# Mutating a minibinder against a GNAT family acetyltransferase

The target, a GNAT family acetyltransferase from Eubacteriales: MIERTDIFNINFYKKERFHGSYKGMHYRIEKYEPEEGDTVLRVTVWPGPYNFDTTPDEQKNCASYPFTEDGLTQVCDHLNEFYAAHFCN

The starting minibinder, of 87 residues: SNGGYLLTYKEAKDKVFAQFAKEIYEFKEKEVFNILMDRLDIAFGFIAKKYIDQDEATIKKKNLDKIIAEFEKALKKIIAEVKAEHQ

The binder's second helix crosses target strand residues H19, G20 and S21 and meets a loop bearing Y50 and N51. The binder loop that follows lies against target F8, N9, N11, F12 and K15. All structures and binding outcomes here are computed predictions, not measurements. Each trial mutates the reference, the best binder so far.

## 1. E31->S

Engineered into the reference, E31->S preserves predicted binding. In helix 2, glutamate hydrogen-bonds to target Y50, whereas serine hardly reaches it, so that bond appears dispensable. The reference is unchanged.

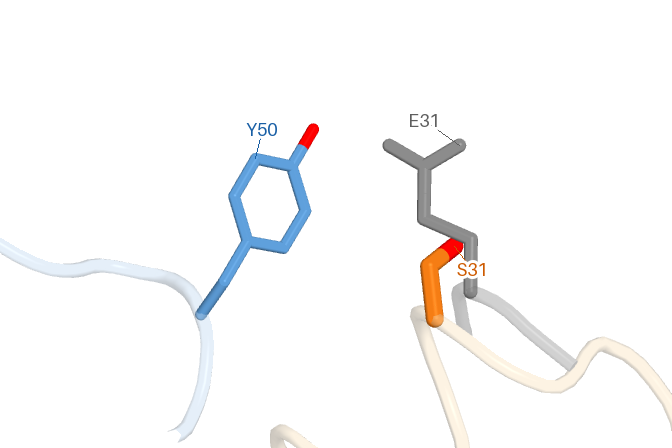
E31->S beside target Y50, with the old side chain gray, the new one orange and the target blue. Only one of the repeated predictions is pictured each time, with dashes for its possible hydrogen bonds; some don't hold up in repeat predictions, and the text doesn't count them.

## 2. D38->M

The binder is altered by D38->M, and its modeled grip stays as it was. In helix 2, aspartate rests against target Y50 and N51; methionine keeps N51 but exchanges Y50 for H19 and H26. Binder K49 also stops packing against target D6. The changes may offset one another, and the mutation is not retained.

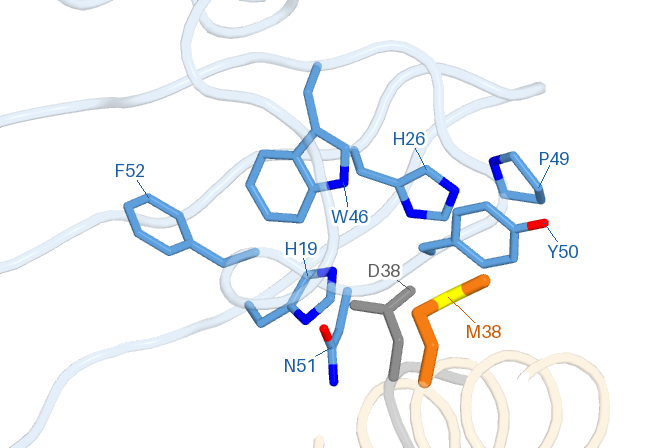
D38->M among target H19, H26, Y50 and N51.

## 3. I42->A/A57->R

The modeled complex suggests that I42->A/A57->R loosens binding. In helix 2, isoleucine covers target H19, G20 and S21, but alanine reaches only G20. The loop arginine adds contact with target N11 yet brings positive charge near K15, which loses its bonds to binder E56. Either lost packing or repulsion could be responsible, and the reference stands.

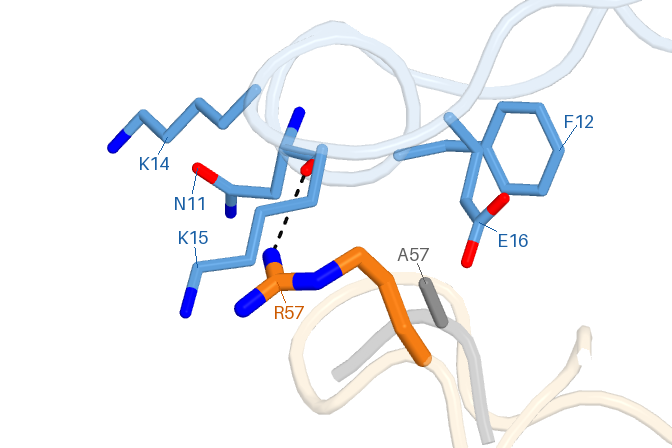
A57->R near target N11, F12 and K15.

## 4. I42->W/D55->N

With I42->W/D55->N, the binder is predicted to bind more weakly than the reference. It cannot be placed reliably, so its contacts are unknown. Tryptophan may crowd the target strand at G20, or the neutral amide may weaken the loop's hydrogen bonds to target N9 and N11. Neither is kept.

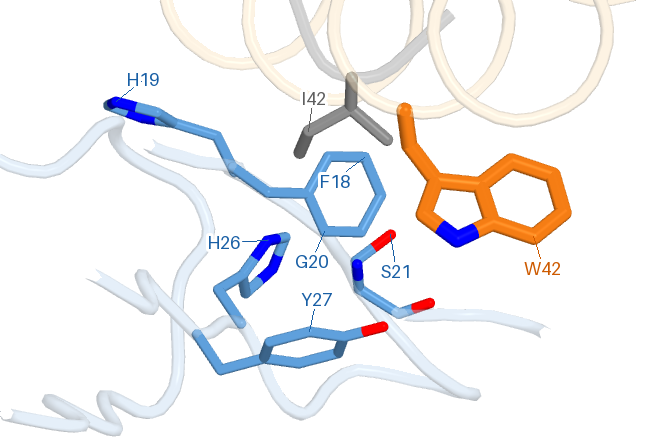
I42->W beside target H19, G20 and S21.

## 5. D38->N/K49->T/E56->K

For D38->N/K49->T/E56->K, the computed verdict is neutral. Asparagine adds hydrogen bonds to target H19 and the backbone of P49 and Y50, while the other mutations remove salt bridges to target D6 and K15. Binder residue 56 still bonds to K15 through its backbone. Gains may balance losses, or the bridges may matter little. The starting design remains the reference.

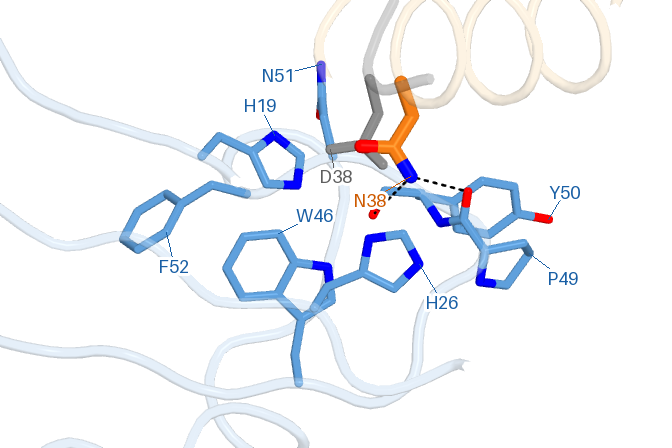
D38->N with target H19, P49, Y50 and N51.

## 6. D38->E/I42->V

The D38->E/I42->V pair boosts predicted affinity. Glutamate, one methylene longer, hydrogen-bonds to target H19 and H26 while staying against Y50 and N51. Valine relinquishes H19 but still covers G20 and S21, and binder I52 gains target F8. Reaching the histidines plausibly helps, although neither mutation is tested alone. Both enter the new reference.

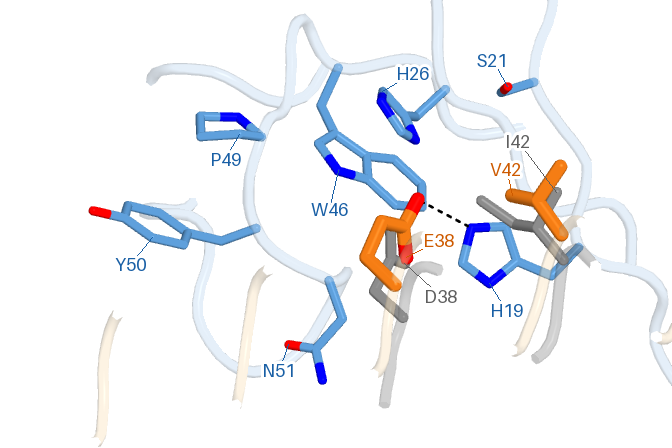
D38->E/I42->V facing target H19, S21, H26, Y50 and N51.

## 7. D55->E

Introduced into the reference, D55->E loosens predicted binding. Both acids hydrogen-bond from the binder loop to target N9 and N11, so the contacts do not explain the loss. The longer chain may be costlier to hold in place. Aspartate stays.

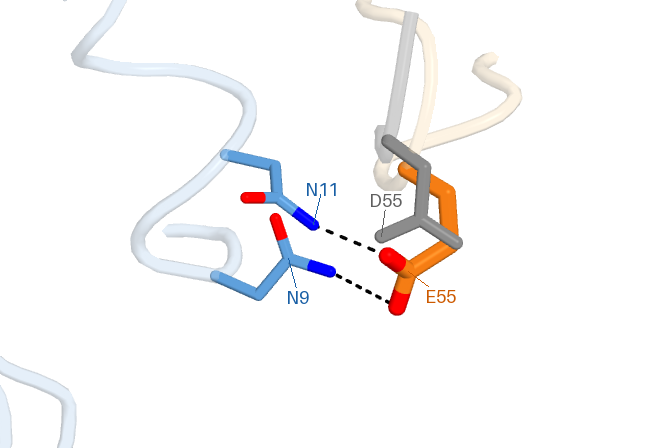
D55->E beside target N9 and N11.

## 8. G45->D

The binder is altered by G45->D, and its modeled grip loosens. Glycine in helix 2 only grazes target F8 and F18; aspartate presses against F18 and hydrogen-bonds to the H19 backbone. Burying a charge beside an aromatic ring may cost more than these contacts return, and glycine is retained.

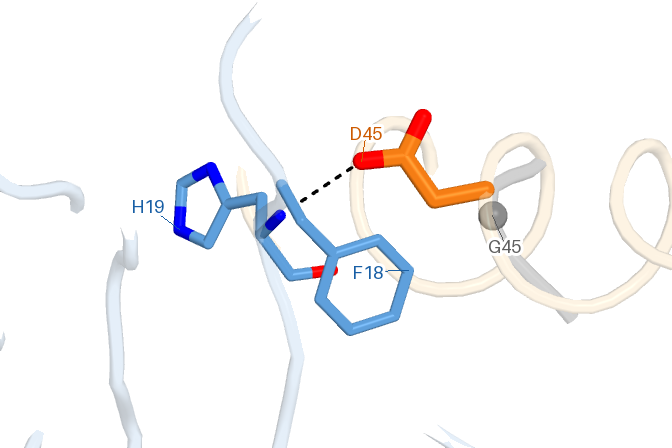
G45->D next to target F18 and H19.

## 9. E31->K/D41->Q/H86->Y

The modeled complex suggests that E31->K/D41->Q/H86->Y tightens binding. Lysine lies against target Y50 without the former hydrogen bond. In helix 2, glutamine packs against and hydrogen-bonds to target H19, which the reference's aspartate scarcely reaches. Tyrosine in helix 3 newly brushes target P49, and binder N34 gains target N51. Glutamine's reach is a plausible cause, but its contribution is not isolated. All three are carried forward.

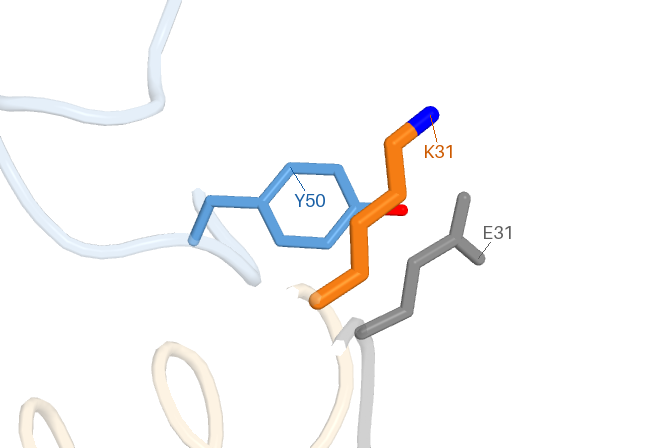
E31->K beside target Y50.

## 10. K10->G

With K10->G, the binder is expected to bind about as strongly as the reference. This helix 1 residue hydrogen-bonds to target E16 through its backbone in both versions, which probably makes the side chain expendable. The reference keeps lysine.

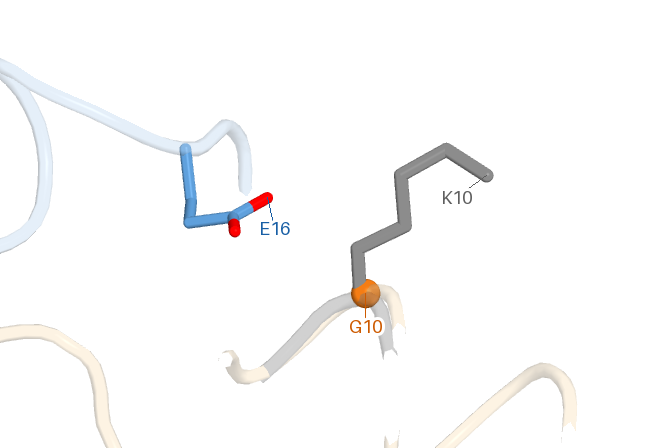
K10->G near target E16.

## 11. Q54->N/E56->D

For Q54->N/E56->D, the computed verdict is strongly unfavorable. Both loop side chains shorten: residue 54 loses its packing against target F8 and its backbone bond to F12, and residue 56 loses its salt bridge to target K15. Binder D55 exchanges its side-chain bonds to target N9 and N11 for a backbone bond to N11, while binder A57 leaves K15. The whole loop appears to sit differently, and the pair is discarded.

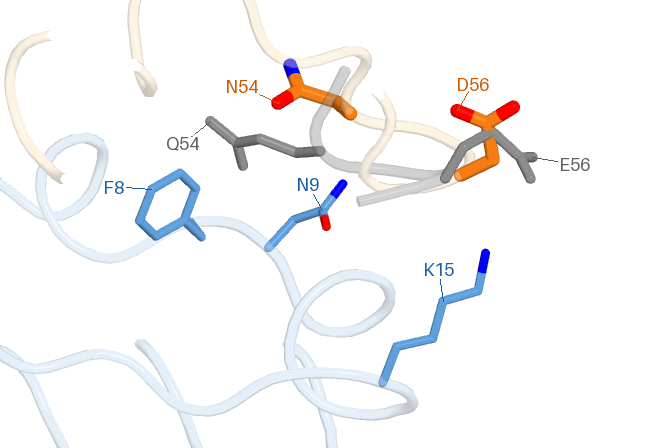
Q54->N/E56->D with target F8, N9 and K15.

## 12. E38->F/V42->H/D55->T

The E38->F/V42->H/D55->T combination compromises predicted affinity. Phenylalanine gains target H19, G20 and W46 but loses Y50 and the hydrogen bond to H26. Histidine covers the same residues as valine, while threonine forfeits the bonds to target N9 and N11. Binder K49 also loses its salt bridge to target D6. Added packing apparently fails to replace the polar contacts, and the reference stands.

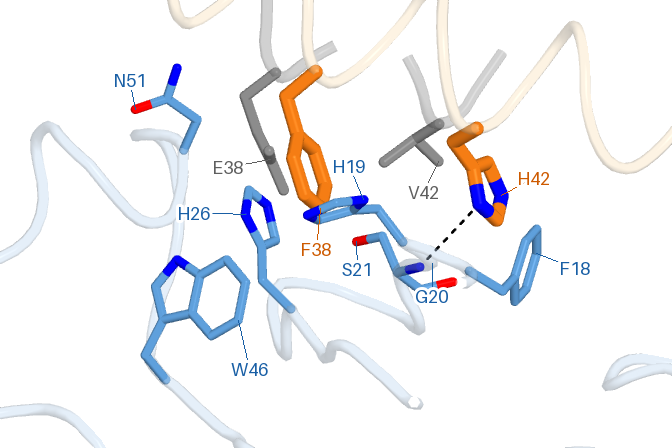
E38->F/V42->H among target H19, G20, S21, H26 and W46.

## 13. Y9->D/E38->R

Engineered into the reference, Y9->D/E38->R greatly loosens predicted binding. No dependable pose emerges, so explanations are tentative. Aspartate removes the helix 1 ring that rests on target F12 and E16, and arginine reverses the charge facing target H26. Neither is adopted.

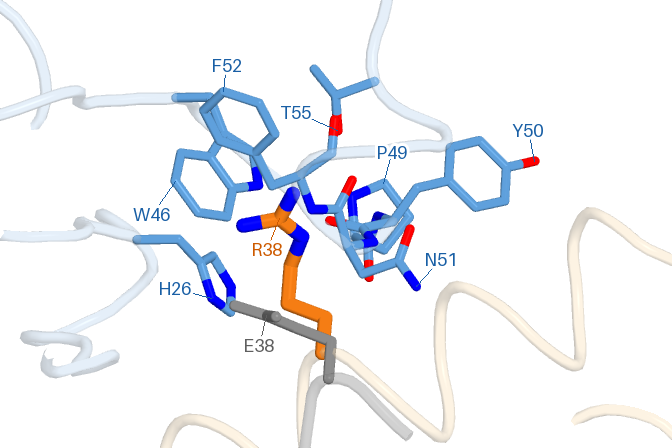
E38->R, laid onto the reference pose, near target H26, Y50 and N51.

## 14. T8->M/E38->M/E56->H

The binder is altered by T8->M/E38->M/E56->H, and its modeled grip loosens sharply. Its placement is too uncertain for contacts to explain why. In the reference, binder strand residue T8 only skims target E16, whereas the glutamates bond to target H26 and K15. Methionine at 38 is tolerated in trial 2, but there it replaces aspartate in a different background. The reference is unchanged.

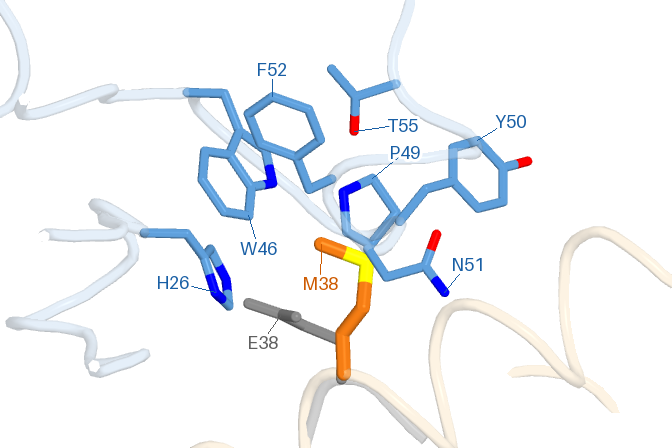
E38->M, laid onto the reference pose, near target H26, W46 and Y50.

## 15. A57->V

The modeled complex suggests that A57->V tightens binding. Both loop residues contact target F12 and K15, but valine offers more nonpolar surface to the ring and the lysine's aliphatic stem, which may explain the gain. Binder F46 and K49 gain packing against target F18 and D6, respectively. The salt bridges to D6 and K15 disappear, as does binder Q54's backbone bond to F12. Valine joins the reference.

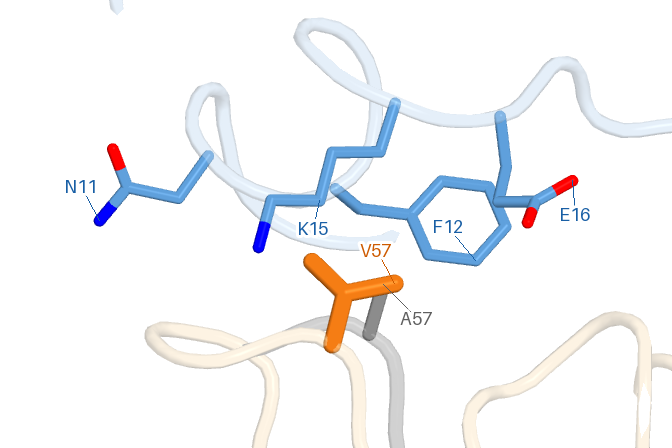
A57->V beside target F12 and K15.

## 16. D14->K

With D14->K, the binder is predicted to bind more strongly than the reference. Neither residue at this helix 1 position makes lasting contact with the target, so contacts offer no explanation. An effect on overall charge or helix stability is possible. The mutation is kept.

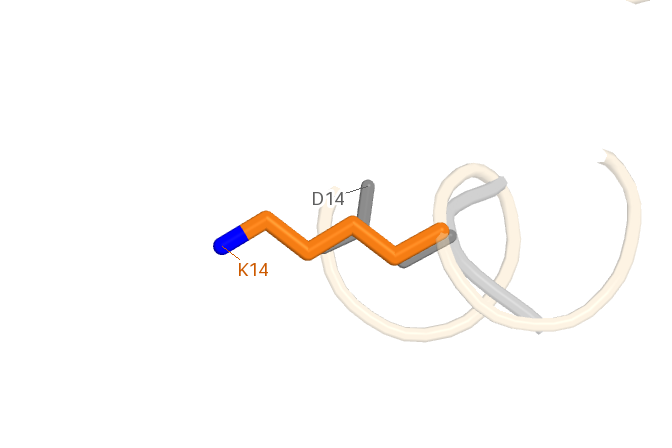
D14->K, with no target residue near enough to draw.

## The final design and what the predictions favor

The best design carries D14->K/E31->K/D38->E/D41->Q/I42->V/A57->V/H86->Y. It is predicted to bind far better than the start, through a confidently modeled interface.

Its sequence: SNGGYLLTYKEAKKKVFAQFAKEIYEFKEKKVFNILMERLQVAFGFIAKKYIDQDEVTIKKKNLDKIIAEFEKALKKIIAEVKAEYQ

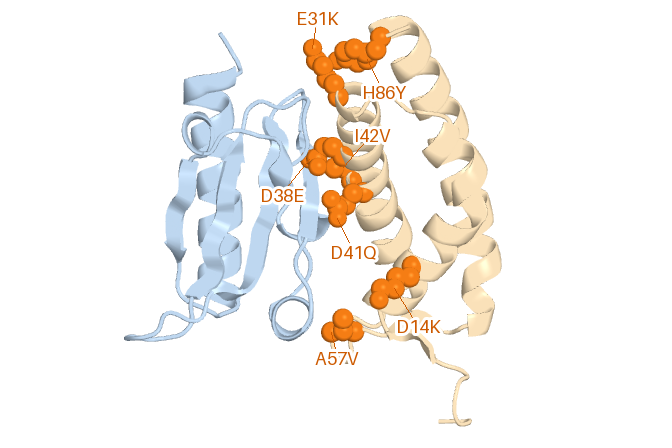
The final complex, with the target pale blue, the binder pale orange and side chains differing from the start as orange spheres.

Along binder helix 2, the predictions favor polar side chains long enough to reach the target's histidines: E38 for H26 and Q41 for H19. Beside them, a medium-sized aliphatic residue at 42 covers target G20 and S21, and I35 rests against target P49 and Y50. Glycine is preferred to aspartate at 45.

In the binder loop, they favor Q54 against target F8 and N9, the short acid D55 bonded to target N9 and N11, and nonpolar V57 against target F12 and K15. Binder Y9 and I52 also flank F12. The salt bridges from binder positions 49 and 56 appear dispensable.

The predictions argue against lengthening D55 or shortening Q54 and E56 together. Very small or bulky residues at 42, arginine at 38 or 57, and loss of Y9 also look unfavorable, although each occurs only alongside other mutations.